# Reading the interface between a minibinder and a cytochrome c domain protein

The starting design is a helical minibinder of 79 residues that lays its first helix across a cytochrome c domain-containing protein from an Acidobacteriota bacterium.

Target sequence: MRATSVSLLFLLFASASMAQPPETSERPHANLARVMQAIMFPNSNIIFNVQGQDPAAPKPVYEPGSSAFSWVDWGAGIYTGWEVVENAGIALEEGIDLITKPGRLCTNGRPVPLEQPDFVLGIQRLRAVARAVQEAAREQSQEKVIDITNQLAEACYGCHQVHRIAPRGEANRCVP

Starting design: ESEDDRRFERLLARLRFLFAFFEGPDADEFLEALDDERIQAEVREEMSPFFDRYRKGEITFEELFDEFAELFYRIFRGR

Predicted complex (target, then binder):
Amino acid sequence: MRATSVSLLFLLFASASMAQPPETSERPHANLARVMQAIMFPNSNIIFNVQGQDPAAPKPVYEPGSSAFSWVDWGAGIYTGWEVVENAGIALEEGIDLITKPGRLCTNGRPVPLEQPDFVLGIQRLRAVARAVQEAAREQSQEKVIDITNQLAEACYGCHQVHRIAPRGEANRCVP
Amino acid sequence: ESEDDRRFERLLARLRFLFAFFEGPDADEFLEALDDERIQAEVREEMSPFFDRYRKGEITFEELFDEFAELFYRIFRGR
Repeated sequence: MRATSVSLLFLLFASASMAQPPETSERPHANLARVMQAIMFPNSNIIFNVQGQDPAAPKPVYEPGSSAFSWVDWGAGIYTGWEVVENAGIALEEGIDLITKPGRLCTNGRPVPLEQPDFVLGIQRLRAVARAVQEAAREQSQEKVIDITNQLAEACYGCHQVHRIAPRGEANRCVP
Repeated sequence: ESEDDRRFERLLARLRFLFAFFEGPDADEFLEALDDERIQAEVREEMSPFFDRYRKGEITFEELFDEFAELFYRIFRGR
């Protein structure tokens, strides 16, 4: 009832607190599907490409006169093939924080199902895979990376089956 | 387990990964078909000449994967 006096007291203390800027980096900028497309897919695809491409193999050499200078090809030459594979593993591991960021929504407006068992298990498996890829890349072991691709596929599929594939239609995805 | 059995499993895993990023009911049905053991058996049987060409160096791994994906989809669609 004496809200005026209490409000003035809170305003004085709130003024001291309001000297600090609020955290604006907490709010997600994209839905889950876009994070999957932008980060998880390209980096997983790099790892799957190890099935047919030796990361240690010499990079293609541009022949003089065959094409103009390419910033893409020059940039691809900066990192070794094994560095690219290790970086893909790093991107998957860091991408987990993007996938699980509080407030992220699925395309249908449902929250990402952070507490659902198959989602939690999928994240645990993905983290283990991402770390295993990084270690295998540091060892420069093509055989280990190839073996890990099965585990990567299972990590993706386990969660996708429950939350993306089995619920028919976009409106039903991300099962609560 | 033969080398071709291991190759088949790796091709299948990669195909599952790729189709998880496709949209639509046809893609969803195909993802379910990737786990159908009868379809897998039919595809495995028909892949033998492509595995042979790959072992001989006549096709690349990317060409082998493209043939696998096309064959799997055709057999699925023909049901």

In the middle of the interface, binder F17, L18 and F21 cover a patch built around target M36, F41 and F48. To one side, acidic residues in helix 2 and the preceding loop pair with target R164, R168 and R173. To the other, binder R10 pairs with target D147, while helix 4 rests near target Q51.

All structures and changes in binding described here are computed, not measured. Each mutant carries one or more swaps in the binder and is compared with the working design, the best one so far.

## Around target Y157 and the interface edges

Q: What does D35H, in helix 2, do to the starting design?

A: It is predicted to improve binding, and this mutant becomes the working design. The aspartate lies against target Y157 and hydrogen-bonds to it. Histidine gives up the bond but stays in contact. A plausible reading is that a flat, largely neutral ring makes a better neighbour for tyrosine than a charged group that prefers water.

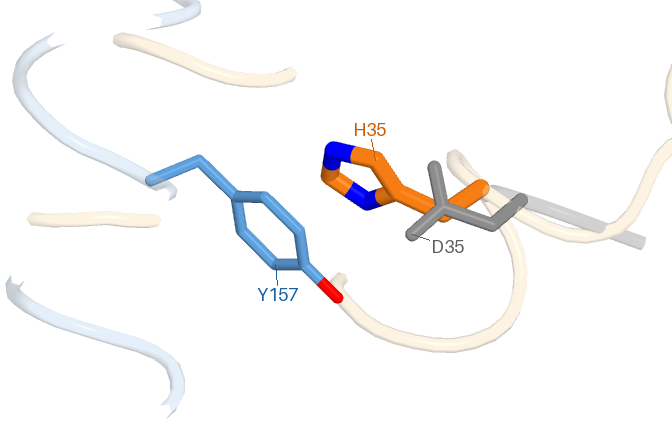
D35H beside target Y157, with the old side chain in gray, the new one in orange and the target in blue. The close-ups each come from a single predicted structure, whose polar contacts are dashed; the text goes by what most predictions agree on, which may be fewer bonds.

Q: What if that position takes lysine, H35K?

A: The mutant ranks far lower, so histidine stays. Where the ring sits against target Y157, lysine only grazes Y157 and Q161. A flexible, charged chain seems a poor substitute for ring-to-ring contact.

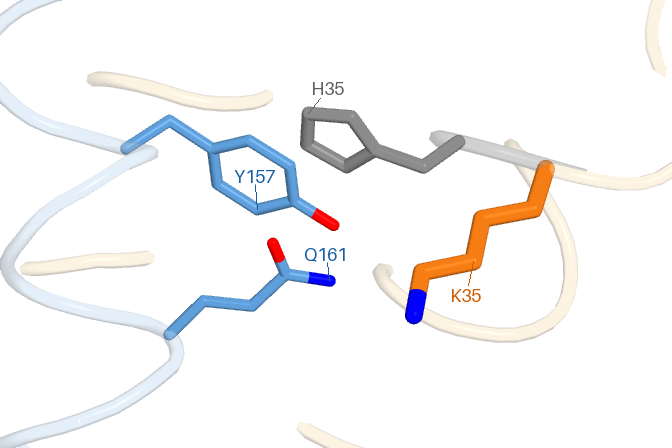
H35K, shown with target Y157 and Q161.

Q: How does E23N+E62Y fare, changing the loop after helix 1 along with helix 4?

A: It is expected to hurt badly and is dropped. Binder E23 forms a salt bridge with target R173, whereas neutral asparagine merely brushes Q37, R164 and R173. Position 62 has little contact with either side chain. Elsewhere, binder R14 gains a hydrogen bond to target N45, but binder F61 leaves target Q51 and G52. The lost charge is a reasonable suspect, though the swaps cannot be separated.

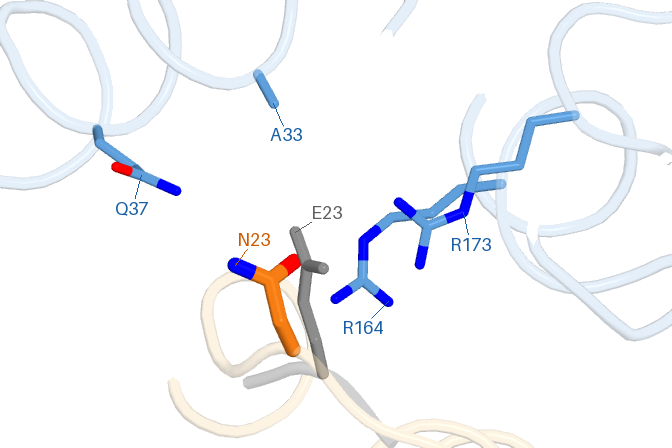
E23N among target A33, Q37, R164 and R173.

Q: What about R16H+P25V, in helices 1 and 2?

A: The pair is predicted to diminish binding sharply and is set aside. Binder R16 has no lasting partner, while histidine there reaches target Y157. Valine loses only the proline's faint touch on target R168. These contacts do not explain the drop, but they show that an added contact need not mean a better design.

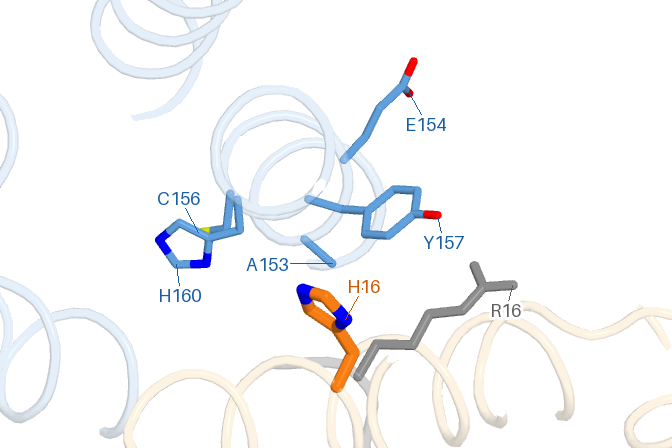
R16H near target A153, C156, Y157 and H160.

Q: Back in helix 2, how does H35Q compare?

A: It ranks lower, and H35 is retained. Glutamine still leans on target Y157, and binder E32 gains contact with target I165, so simply reaching the tyrosine is not enough. Histidine outranks aspartate, lysine and glutamine here, which suggests that its aromatic ring matters.

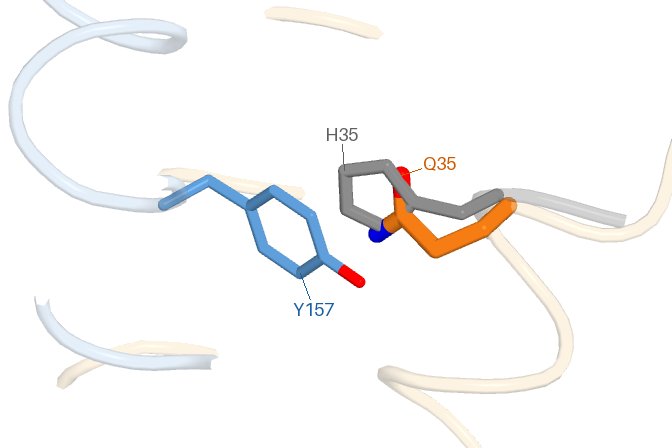
H35Q next to target Y157.

## Helix 1 and the loop that follows

Q: What happens when E9D shortens an acidic side chain in helix 1?

A: Predicted binding is essentially unchanged, and E9 stays. Both side chains only skim target N150, so there is probably little here to gain or lose.

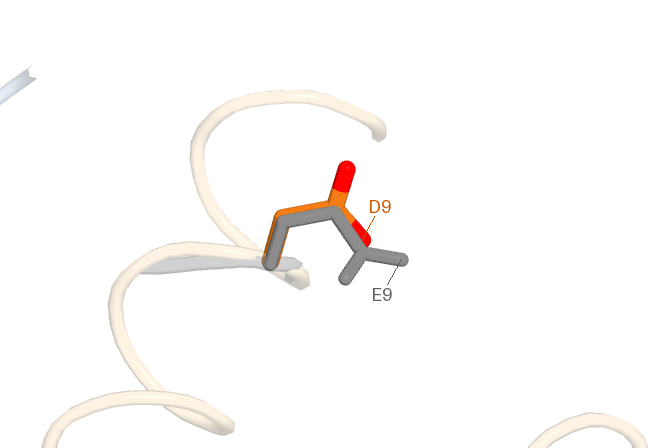
E9D, with no target residue close enough to be drawn.

Q: What comes of R14Y+A20M, both further along helix 1?

A: Together they are predicted to boost binding, and both enter the working design. Binder R14 lies against target F48 and Q51 and hydrogen-bonds to N49. Tyrosine retains the F48 contact and the N49 bond, and also touches and hydrogen-bonds to target N45. Methionine preserves position 20's backbone hydrogen bond to target R164 while reaching C156, Y157 and H160, a surface that should suit a long, nonpolar chain.

Meanwhile, binder R10 settles against target Q51 but loses its backbone bond there and its salt bridge to D147, and binder F17 loses contact with target N45. Fuller packing may outweigh those losses, though neither swap can claim the credit alone.

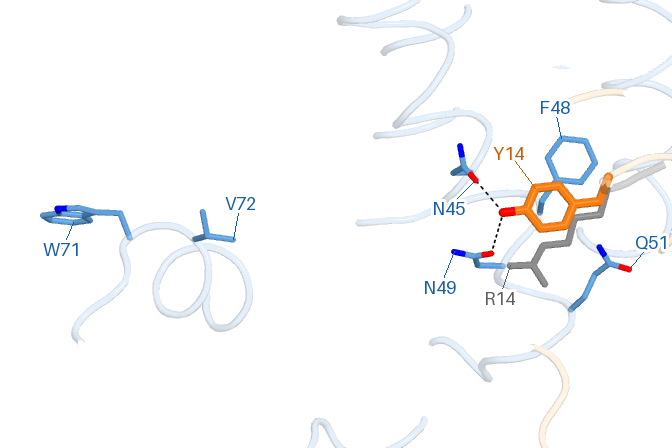
R14Y with target N45, F48, N49 and Q51.

Q: Where does R10H+F61H land, with histidines in helices 1 and 4?

A: This mutant ranks higher and is carried forward. Like the arginine, binder H10 contacts target Q51 and I146. Its hydrogen bond to Q51 involves the backbone, and it adds one to target D147. Binder H61 covers target Q51 and G52 just as phenylalanine does. Elsewhere, binder R6 gains salt bridges to target E143 and D147, and binder Y14 loses its packing against target N45. Compact polar rings may suit this polar edge, but their separate effects are unknown.

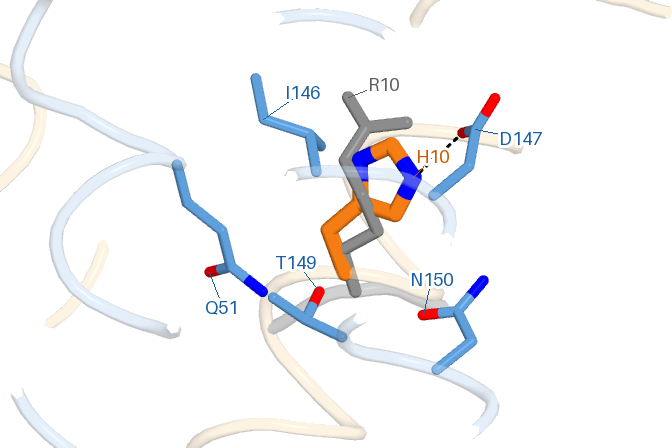
R10H amid target Q51, I146, D147, T149 and N150.

Q: Suppose two rings on helix 1 grow larger, as in Y14W+F17W?

A: The ranking hardly moves, and neither swap is kept. At position 14, tryptophan trades the hydrogen bond to target N45 for contact with N49 and Q51, remaining on F48. At position 17, it holds target F41, S44 and F48 and adds N45, while binder L18 loses target F41. There appears to be room for bigger rings, with no net reward.

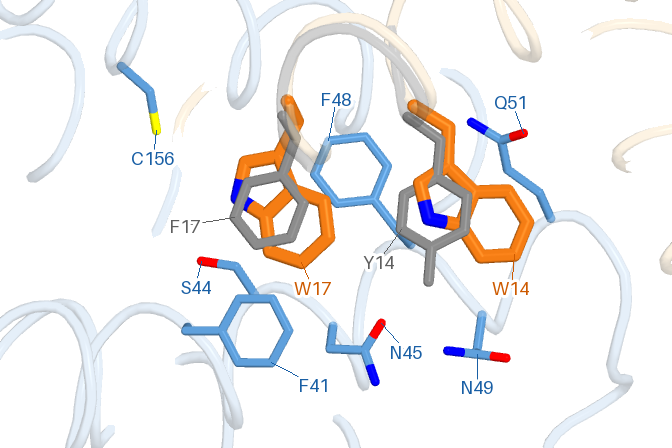
Y14W+F17W facing target F41, S44, N45, F48, N49 and Q51.

Q: In the loop, what is the effect of E23D?

A: It is expected neither to help nor to hurt, so E23 remains. Both acids form salt bridges with target R164 and R173. Taken with the mutant containing E23N, this hints that charge matters more than length, although that mutant also changes position 62.

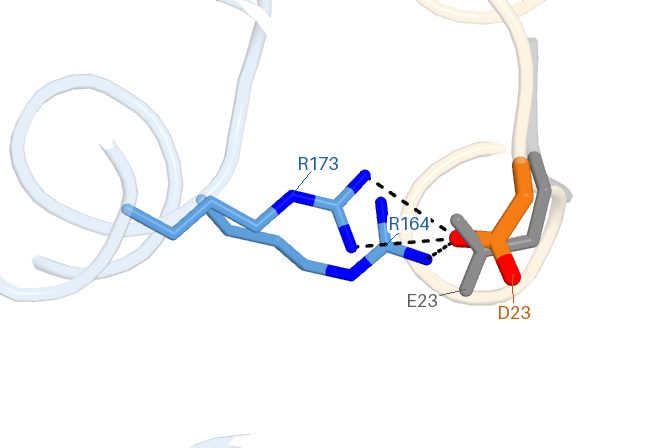
E23D with target R164 and R173.

Q: How about R6K+F21Q, toward opposite ends of helix 1?

A: It ranks about level with the working design, which stands. Lysine loses the arginine's salt bridges to target E143 and D147. Glutamine lets go of target M36, stays against F41 and gains a backbone hydrogen bond to R164. Salt bridges at an interface's edge compete with water, which may be why their loss goes unnoticed.

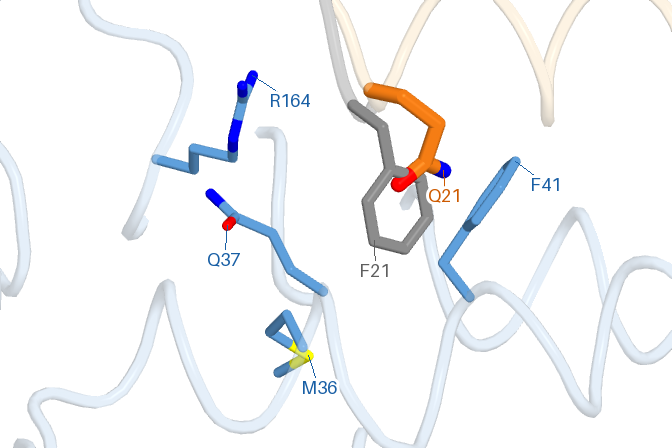
F21Q beside target M36, Q37, F41 and R164.

Q: What does F17I do at the centre of the interface?

A: It is predicted to impair binding severely, and F17 stays. Phenylalanine spans target F41, S44 and F48. Isoleucine keeps only F48 of these and picks up C156. Binder A13 and F21 gain contact with target F48 and M40, respectively, while binder H10 loses its packing against target Q51. Both side chains are hydrophobic, so the likely difference is shape: a broad ring can bridge the two target phenylalanines where a short, branched chain cannot.

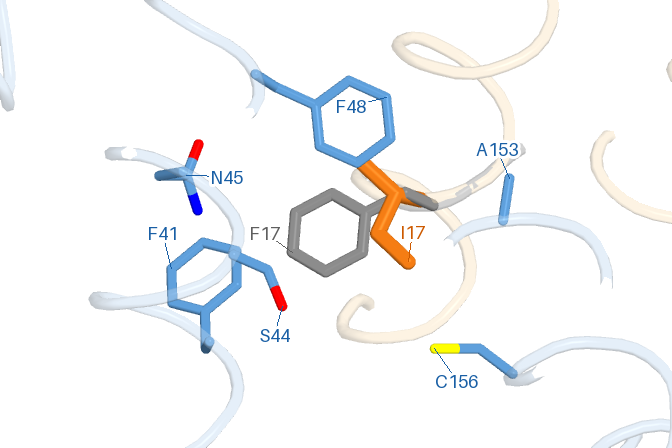
F17I among target F41, S44, F48 and C156.

Q: Near the binder's N-terminus, what follows from S2T+R6K?

A: Predicted binding holds steady, and the swaps are not adopted. Neither serine nor threonine at position 2 has a lasting target contact, and lysine again forfeits the bridges to target E143 and D147. With two level mutants containing R6K, those bridges look dispensable.

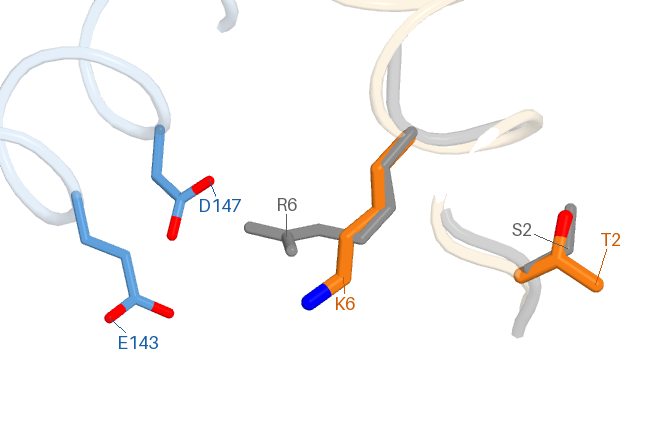
S2T+R6K, shown with target E143 and D147.

## The target's aromatic patch and the flank near R168

Q: How does F17V+D28S turn out, pairing helix 1 with helix 2?

A: The combination is expected to hurt and is left behind. Valine touches target F48 and A153 but, like isoleucine, misses F41 and S44. Serine at position 28 stays by target R168 and loses I165, while binder F21 gains target M40. The missing ring is again a likely cause, though the part played by D28S is unresolved.

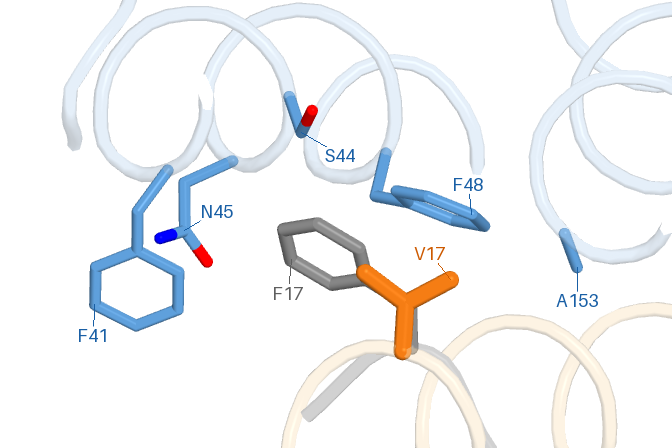
F17V with target F41, S44, F48 and A153.

Q: What if two familiar helix 1 swaps meet in E9D+F21Q?

A: There is no appreciable change in rank, so the working design is unaltered. Position 9 still only brushes target N150, and glutamine at 21 keeps target F41 while losing M36. Unlike the ring at binder position 17, the one at 21 appears replaceable.

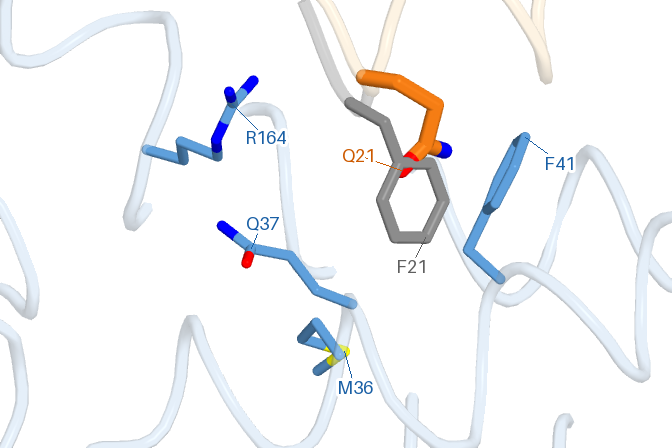
F21Q near target M36, Q37, F41 and R164.

Q: And glutamines in helices 1 and 2, L11Q+D28Q?

A: This mutant ranks much lower and is discarded. Position 11 scarcely reaches target Q51 either way. Glutamine at 28 keeps target I165, adds P167 and hydrogen-bonds to R168, where aspartate simply rests against it. Binder F21 also gains a backbone bond to target R164. However, the binder shifts on the target, and its H61 comes away from target Q51 and G52. Perhaps the leucine helps hold the binder's helices in place, but either swap could be responsible.

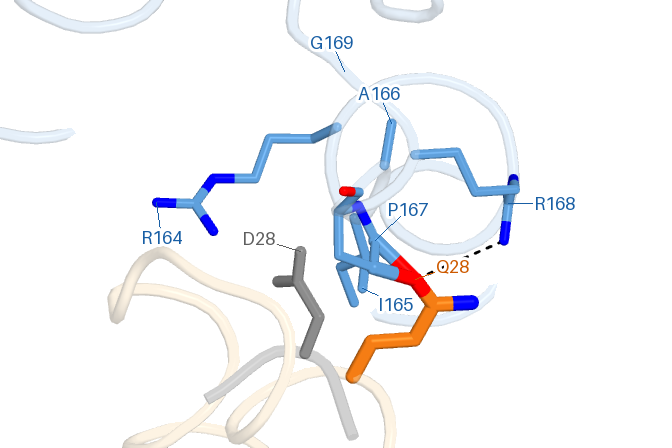
D28Q alongside target I165, P167 and R168.

Q: What results from E32N+E62R, replacing acids in helices 2 and 4?

A: Binding is predicted to stay about the same, and both glutamates remain. Binder E32 only grazes target Y157, I165 and R168, and asparagine grazes Y157 alone. Position 62 has no stable partner before or after. Charge seems to count for little at these loosely engaged positions.

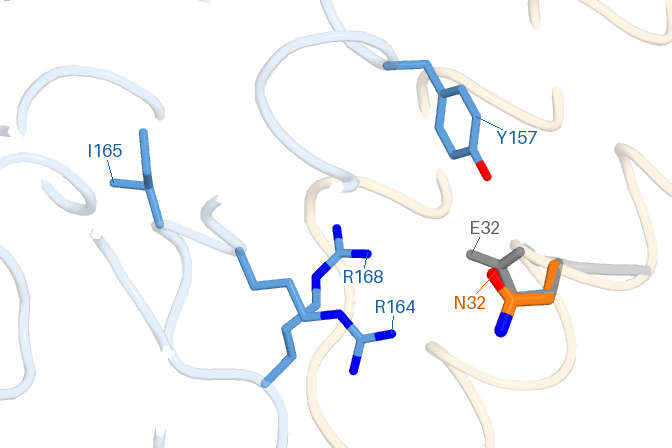
E32N with target Y157, R164, I165 and R168.

## The interface as a whole

The best design overall carries R10H+R14Y+A20M+D35H+F61H. It ranks far higher than the start, and its interface is predicted with confidence.

Final design: ESEDDRRFEHLLAYLRFLFMFFEGPDADEFLEALHDERIQAEVREEMSPFFDRYRKGEITHEELFDEFAELFYRIFRGR

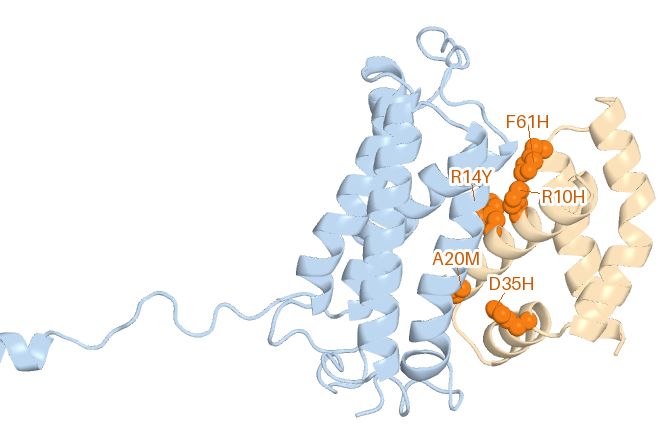
The whole final complex, with the target in pale blue, the binder in pale orange and side chains that differ from the start as orange spheres.

The predictions favor a helix that places an aromatic ring at binder position 17, spanning target F41 and F48. They also favor histidine at binder position 35 against target Y157. Single swaps support both preferences.

Other gains come in pairs. Binder Y14 and M20 supply a hydrogen-bonding ring near target N45 and F48 and a long nonpolar chain over target C156, Y157 and H160. Binder H10 and H61 place small polar rings around target Q51. An acid of either length at binder position 23 suits target R164 and R173.

Binder positions 2, 6, 9, 21, 32 and 62 appear to allow some variation. The predictions argue against short, branched chains at 17 and against lysine, glutamine or aspartate at 35. On less direct evidence, they also discourage neutralizing position 23, combining R16H with P25V, and making swaps that pull helix 4 away from target Q51 and G52.